# Designing a minibinder for a MerR regulator

The target is a DNA-binding transcriptional MerR regulator from Actinomycetes.

Target sequence: MTDRHERTITIGELAARTGLSVRAVRYYEQHGLLPAVRTSAGHRRFDPEAAETVRRIRLFLDAGLPLAIVARVLPCFEGGDRLASCVADYLDEHMDSLARRMEELDEQRGTLQRLQELVVA

Starting minibinder: GFLGFEDDDDFDDFWREMLRVASLRFLGDAAALRAARDVYERARDAYERRDPAVLDLVDEFFDRFLN

Here is the predicted structure of the unmutated complex.
């Protein structure tokens, strides 16, 4: 059985590859989103594919999903960028939430347009 | 490092990312965004004082704005 420590990367290398702070990577690992093994000195080592896991976490976070939901849907990835149907209800609910927030922003924009029209005097 | 941060740049980069994620989640909610910035400002002030309360404020931020 091959020793995967020879192919692992440090927390600093993972942070550099992903653009995250070391502290953020540590926090995701501590909350079970990123698996790591420990050296005898206690230092975290990651599979190089952890960078892809970080990309998936950030994709959901960029969409505005709460971390608790990301933790539940992350296992729904089926390799590459395919998602199993287990995520569908979560995405539908979030899309509805986004639609409501877009309506609120559109109202703000309309108010600003109204104020711009008043300036011409 | 101090309090789980490698250096001051690690602290700044961490909070830049945390605030960015919170801003995306709470877009259009000014009260939530103000509350998130308030927690960050308290964490920054604690960090400058070398106060271990920074760790509790990191957890508070996650629980309130990211979880």
């Amino acid at each position: 059985m091959t020793d995967r420590h020879e192919r692992t990367i440090t927390i600093g290398e993972l942070a550099a590859r992903t653009g995250l702070s070391v502290r953020a990577v540590r926090y995701y690992e501590q909350h079970g989103l990123l698996p790591a093994v420990r050296t005898s000195a206690g230092h975290r080592r990651f599979d190089p594919e952890a960078a892809e896991t970080v990309r998936r976490i950030r994709l959901f976070l960029d969409a505005g999903l709460p971390l608790a939901i990301v933790a539940r849907v992350l296992p729904c990835f089926e390799g590459g960028d395919r998602l199993a149907s287990c995520v569908a209800d979560y995405l539908d609910e979030h899309m509805d939430s986004l639609a409501r927030r877009m309506e609120e922003l559109d109202e703000q924009r309309g108010t600003l347009q109204r104020l711009q029209e008043l300036v011409v005097a | 490092g101090f309090l789980g941060f490698e250096d001051d740049d690690d602290f700044d980069d961490f909070w830049r990312e945390m605030l960015r994620v919170a801003s995306l989640r709470f877009l259009g909610d000014a009260a939530a965004l103000r509350a998130a910035r308030d927690v960050y400002e308290r964490a920054r002030d604690a960090y400058e004082r070398r106060d271990p309360a920074v760790l509790d404020l990191v957890d508070e931020f996650f629980d309130r704005f990211l979880n």

All structures and all gains or losses in binding described here come from computation, and no experiment has checked them.

## Binder helix 1 and the opening loop

Problem: Round 1 makes V21I + R25F in helix 1. How does this compare with the starting design?

Solution: It ranks lower, so the starting design remains the template, the best design so far. Binder Val21 rests against target Leu61, while binder Arg25 lies against target Gly64 and Pro66 and forms a backbone hydrogen bond with target Arg101. The variant cannot be placed reliably on the target, so its contacts are unknown, and either change could be responsible.

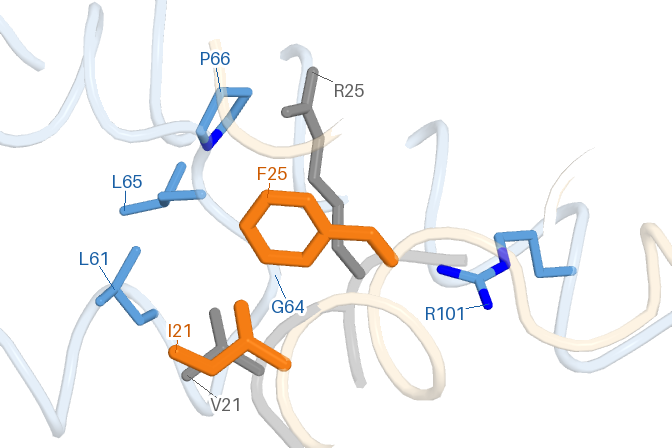
V21I + R25F near target Leu61, Gly64, Pro66 and Arg101, with old side chains in gray, new ones in orange and target residues in blue. Here and below, any dashes link polar atoms that lie close in one sampled model; a bond that most other predictions lack is treated as absent in the text.

Problem: Round 2 combines F2S in the opening loop with D13L in helix 1. What happens?

Solution: The modelled interface improves, and both changes enter the template. Binder Asp13 only grazes target Ser21, whereas Leu13 packs against Ser21 and Leu20, plausibly because a nonpolar side chain suits a leucine neighbor. Binder position 2 has no lasting contact as Phe or Ser, but the pairing leaves the credit unassigned.

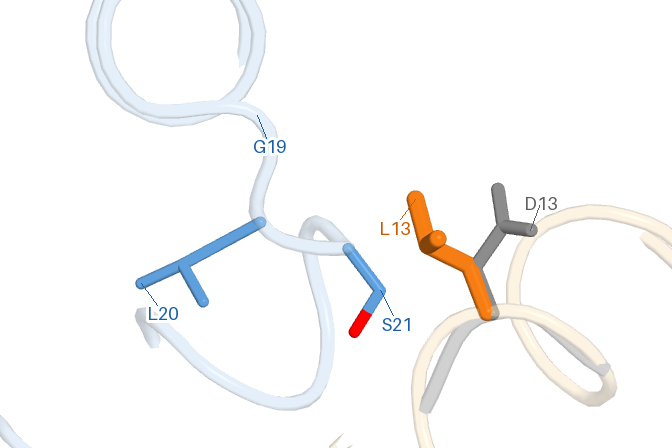
D13L beside target Gly19, Leu20 and Ser21.

## The surface around target Arg23

Problem: What does L55D, in binder helix 3, do in round 3?

Solution: This variant is predicted to bind more tightly and becomes the template. Binder Leu55 has no consistent partner, but Asp55 forms a salt bridge with target Arg23. The gain probably comes from placing a negative charge within reach of that positive side chain.

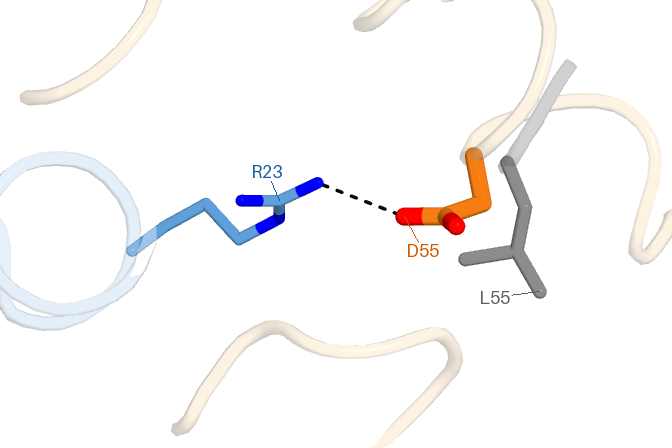
L55D with target Arg23.

Problem: Round 4 introduces F14R in helix 1. How does it fare?

Solution: The calculation strongly disfavors it, and Phe14 stays. The binder's ring packs against target Arg23 and Ala24, while the arginine variant yields no trustworthy pose. Losing a flat nonpolar surface and bringing a positive charge toward Arg23 may both contribute.

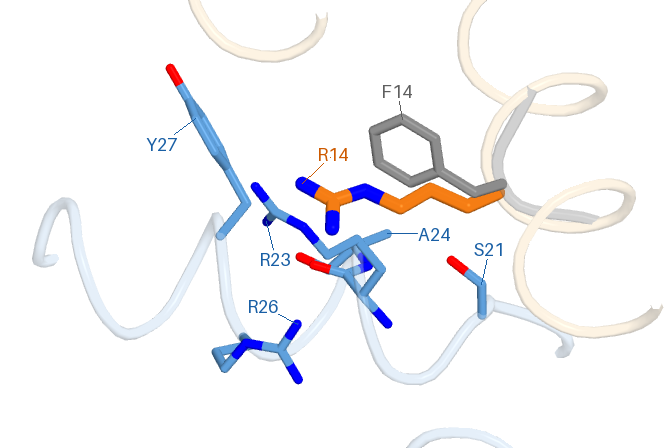
F14R laid onto the earlier design's pose, near target Ser21, Arg23, Ala24 and Tyr27.

## Contacts across helices 1 and 3

Problem: Round 5 pairs L24K in helix 1 with L66F in helix 3. Where does it rank?

Solution: It ranks higher, and both changes are carried forward. Binder Lys24 packs against target Asp62 as Leu24 did, and binder Phe66 keeps the backbone-to-backbone hydrogen bond with target Leu67. The visible difference is at binder Arg25, which leaves target Pro66, packs against Leu61 and hydrogen-bonds to the backbones of Leu61 and Leu65. That arrangement may explain the gain, though it cannot be traced to either change alone.

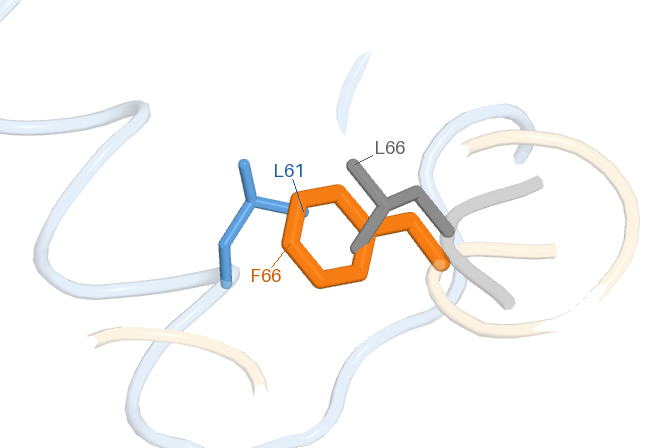
L66F with target Leu61.

Problem: In round 6, E6M alters the opening loop and D10Y alters helix 1. What is the result?

Solution: The pair ranks far lower and is discarded. In the template, binder Glu6 touches target Val22, and binder Asp10 packs against target Ser21 and Val22 while hydrogen-bonding to the backbones of Val22 and Arg23. The variant has no dependable pose. A bulky tyrosine seems unlikely to reproduce those bonds, but E6M may share the blame.

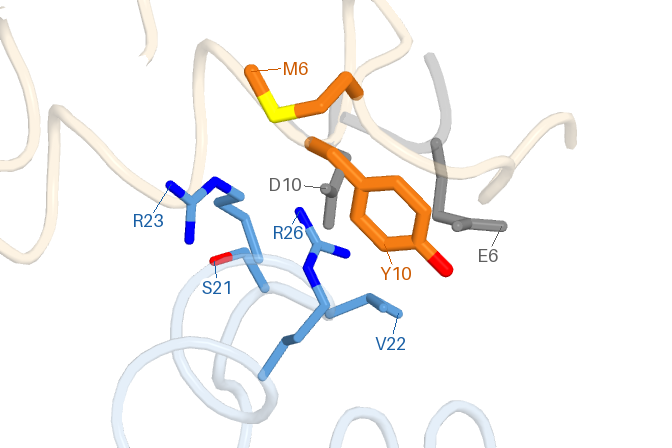
E6M + D10Y laid onto the earlier design's pose, near target Ser21, Val22, Arg23 and Arg26.

## The target's stretch from Arg58 to Leu67

Problem: Round 7 makes R25K in helix 1, preserving the positive charge. What follows?

Solution: Predicted binding is weaker, so Arg25 is retained. Binder Lys25 still touches target Gly64, but loses the packing against Leu61 and the hydrogen bonds to the backbones of Leu61 and Leu65. Arginine's broad guanidinium group can donate hydrogen bonds to separate carbonyls at once, a geometry that lysine apparently cannot match here.

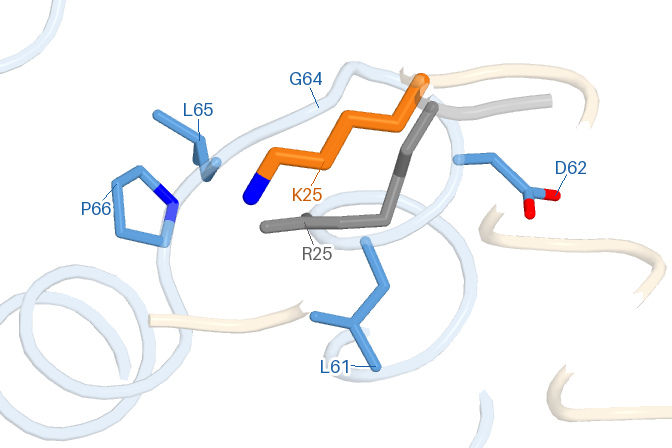
R25K near target Leu61, Gly64, Leu65 and Pro66.

Problem: How does the calculation treat R20N, also in helix 1, in round 8?

Solution: The modelled interface deteriorates sharply, and the template stands. Binder Arg20 forms a salt bridge with target Asp62, despite sitting near the like charge of target Arg58. The shorter, neutral Asn20 hardly reaches Asp62, and binder Arg25 also loses its bonds to target Leu61 and Leu65. The bridge seems to be worth more than any relief from repulsion.

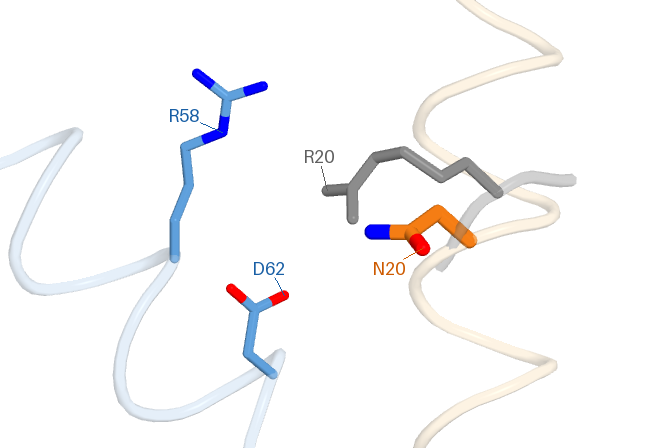
R20N with target Arg58 and Asp62.

Problem: Round 9 brings F62N to helix 3. What is the effect?

Solution: The variant is predicted to bind much more weakly and is dropped. Binder Phe62 packs against target Tyr27, Tyr28 and Leu67, while Asn62 reaches only Tyr27. Binder Phe66 picks up contacts with the tyrosines, but the design still suffers. A small polar amide is probably a poor match for this largely nonpolar patch.

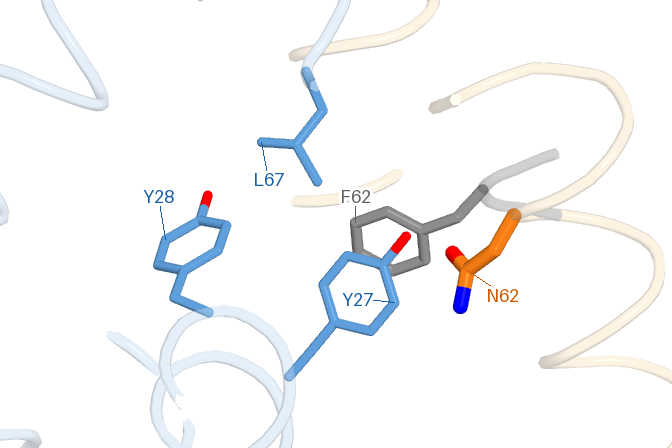
F62N beside target Tyr27, Tyr28 and Leu67.

## The target's stretch from Ser21 to Tyr28

Problem: Round 10 tries D10T in helix 1. How does it compare with the template?

Solution: It ranks far below, so Asp10 remains. Binder Thr10 merely brushes target Ser21 and Arg23, without aspartate's hydrogen bonds to the backbones of Val22 and Arg23. Those target residues begin a helix, where exposed backbone NH groups often welcome a carboxylate. Threonine's neutral hydroxyl appears to be an inadequate substitute.

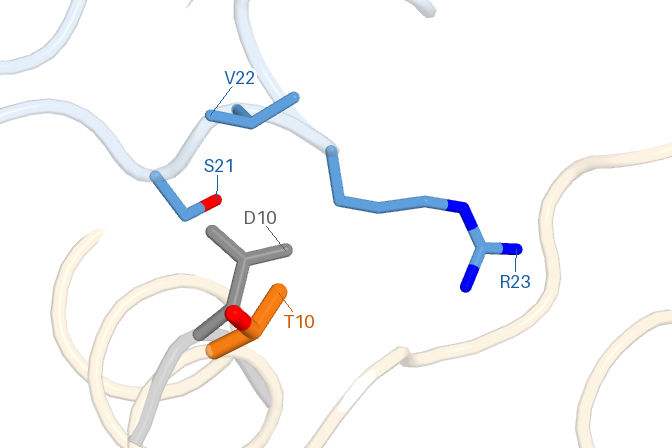
D10T near target Ser21, Val22 and Arg23.

Problem: Round 11 changes neighbors in helix 1 with D9R + D10E. What is predicted?

Solution: The pair is heavily disfavored, and neither change is kept. Binder Glu10 still hydrogen-bonds to the backbone of target Val22 but not to that of Arg23, and binder Gly4 loses its backbone bond with target Arg26. Glutamate may be too long for the site. Binder position 9 makes no regular contact before or after, although its charge reversal could also matter.

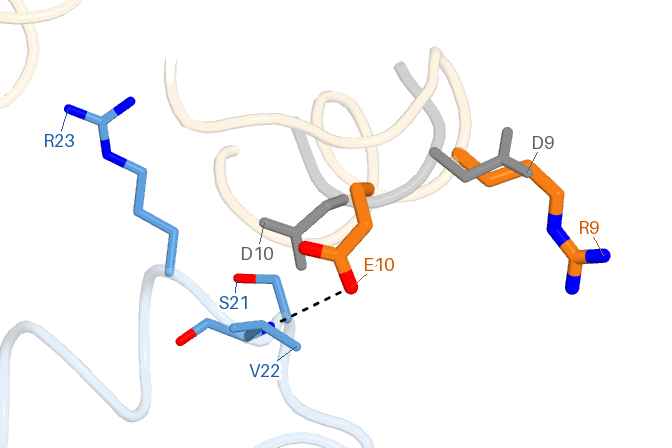
D9R + D10E with target Ser21, Val22 and Arg23.

Problem: What comes of F14Y + F62L, in helices 1 and 3, in round 12?

Solution: Modelled binding weakens greatly, and the template is unchanged. Binder Tyr14 packs against target Arg23 and Ala24 like the phenylalanine, but nearby binder Asp10 loses its bond to the Arg23 backbone. Binder Leu62 keeps target Tyr27 while losing Tyr28 and Leu67. The added hydroxyl, the smaller side chain at 62, or both could be at fault.

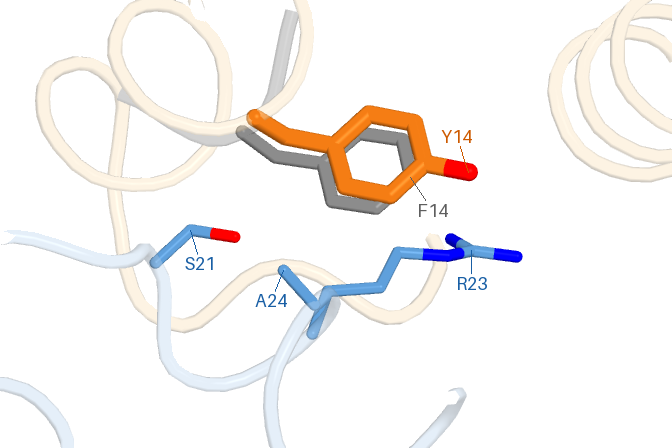
F14Y near target Ser21, Arg23 and Ala24.

## Along helix 1 and the loop after it

Problem: Round 13 makes L13D + V21L in helix 1. Which way does the ranking move?

Solution: It moves lower, and the pair is set aside. Binder Asp13 loses target Leu20 and scarcely meets Ser21. Binder Leu21 touches target Asp62 as well as Leu61, while binder Lys24 loses Asp62 and binder Arg25 stops packing against Leu61. The larger residue at 21 may displace its neighbors, but this round cannot separate the changes.

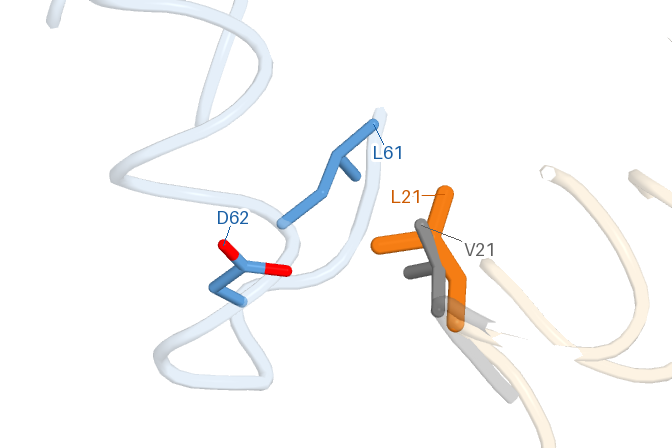
V21L with target Leu61 and Asp62.

Problem: In round 14, L27R alters the loop after helix 1. How does it fare?

Solution: The ranking is essentially unchanged, and the template keeps Leu27. That binder residue only skims target Arg101, and Arg27 has no persistent contact. There seems to be little to gain or lose at this edge of the interface.

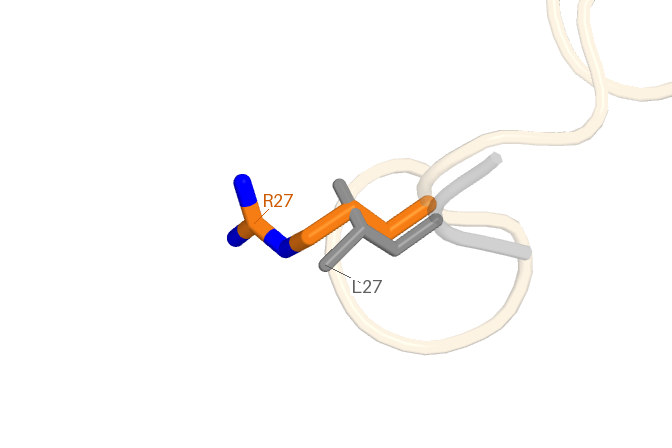
L27R, with no target residue close enough to be drawn.

Problem: Round 15 combines L13D in helix 1 with L27P in the following loop. What happens?

Solution: Predicted binding stays about level, and the template is retained. Binder Asp13 packs against target Ser21 but not Leu20, and binder Pro27 makes no lasting contact. Unless proline offsets a loss, Leu13 matters less than round 2 suggests. This also points to V21L as the likelier cause of the decline in round 13.

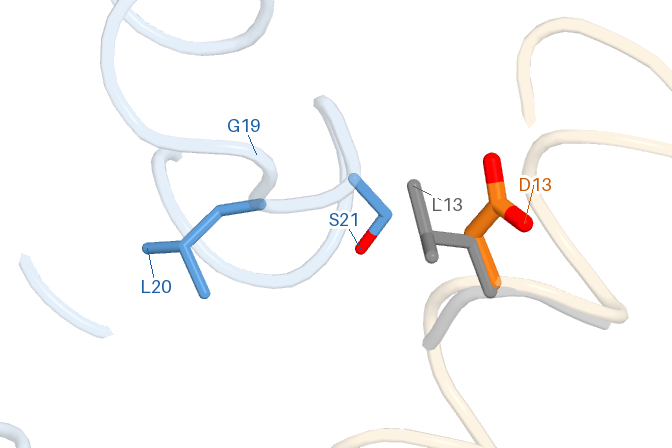
L13D beside target Gly19, Leu20 and Ser21.

## Around the binder's aromatic side chains

Problem: Round 16 pairs R20K in helix 1 with F66Y in helix 3. What is the outcome?

Solution: The variant falls far down the ranking and is not adopted. Binder Lys20 remains close to target Arg58 but lacks the salt bridge with Asp62, and binder Arg25 loses its bonds to target Leu61 and Leu65. Binder Tyr66 keeps its backbone bond with target Leu67 and adds packing there. The resemblance to round 8 implicates R20K, without clearing F66Y.

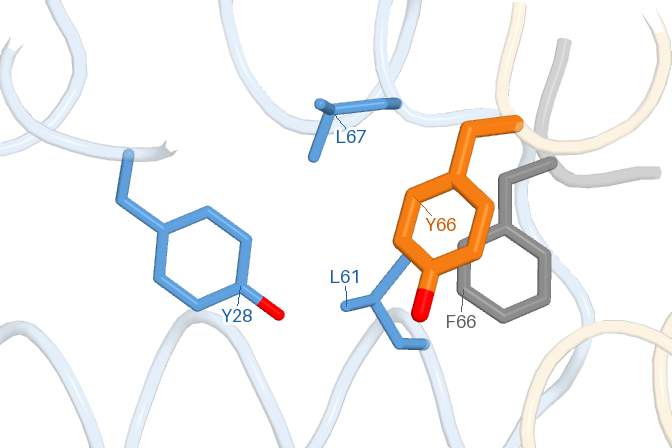
F66Y near target Tyr28, Leu61 and Leu67.

Problem: How does F62M, in helix 3, perform in round 17?

Solution: The calculation rates it about equal to the template, which keeps Phe62. Binder Met62 contacts only target Tyr27, while binder Phe66 gains packing against target Leu61 and Leu67. Since Asn62 and Leu62 also reach only Tyr27, the contacts at 62 do not explain the difference. Methionine's flexible nonpolar chain, helped by Phe66, may cover the patch adequately.

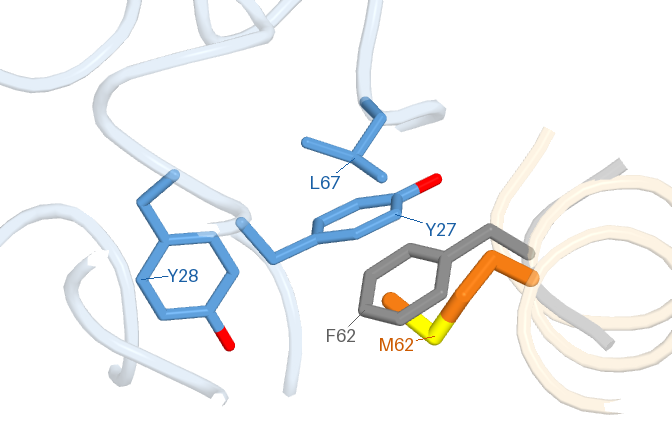
F62M beside target Tyr27, Tyr28 and Leu67.

Problem: Round 18 makes F14L in helix 1. What does the calculation give?

Solution: The modelled interface deteriorates substantially, so Phe14 stays. Binder Leu14 still packs against target Arg23 and Ala24, but the opening loop loses contacts: binder Gly4 with target Arg26, Phe5 with Arg23, and Glu6 with Val22. The phenyl ring's shape may help seat this whole region in a way that nonpolar character alone cannot.

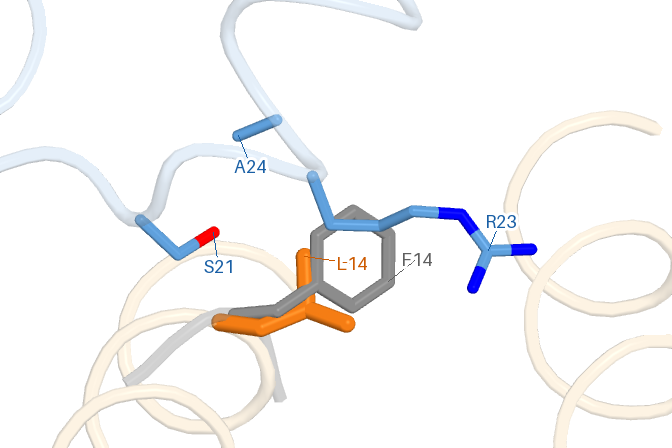
F14L near target Ser21, Arg23 and Ala24.

## The whole interface

The best design is the template from round 5, carrying F2S + D13L + L24K + L55D + L66F. It ranks far above the starting design, and its interface is predicted with confidence.

Final minibinder: GSLGFEDDDDFDLFWREMLRVASKRFLGDAAALRAARDVYERARDAYERRDPAVDDLVDEFFDRFFN

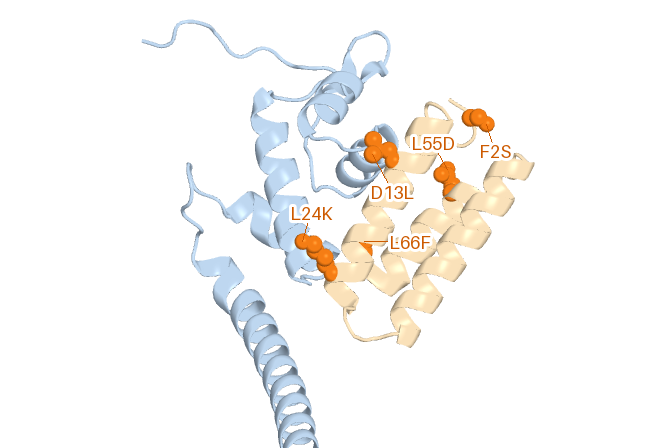
The whole final complex, with the target in pale blue, the binder in pale orange and the side chains that differ from the start as orange spheres.

Around target Val22 to Ala24, the predictions favor binder Asp10 for backbone hydrogen bonds, Phe14 for packing and Asp55 for a salt bridge with target Arg23. They argue against threonine at 10 and against arginine or leucine at 14. Tyrosine at either position and glutamate at 10 are also suspect, though tried only alongside other changes.

Along target Leu61 to Leu65, the predictions favor binder Arg20 to pair with Asp62 and Arg25 to reach the backbone, with a compact Val21 against Leu61. Lysine matches arginine's contacts at neither position, asparagine at 20 is costly, and both designs with a larger residue at 21 rank lower.

On the patch formed by target Tyr27, Tyr28 and Leu67, the predictions favor phenylalanine or methionine at binder position 62 over asparagine, with leucine in doubt. Binder Lys24 and Phe66 are supported only as a pair, while positions 13 and 27 appear more tolerant. Above all, the calculation favors preserving the backbone hydrogen bonds of binder Asp10 and Arg25, the salt bridge of Arg20 and the ring of Phe14.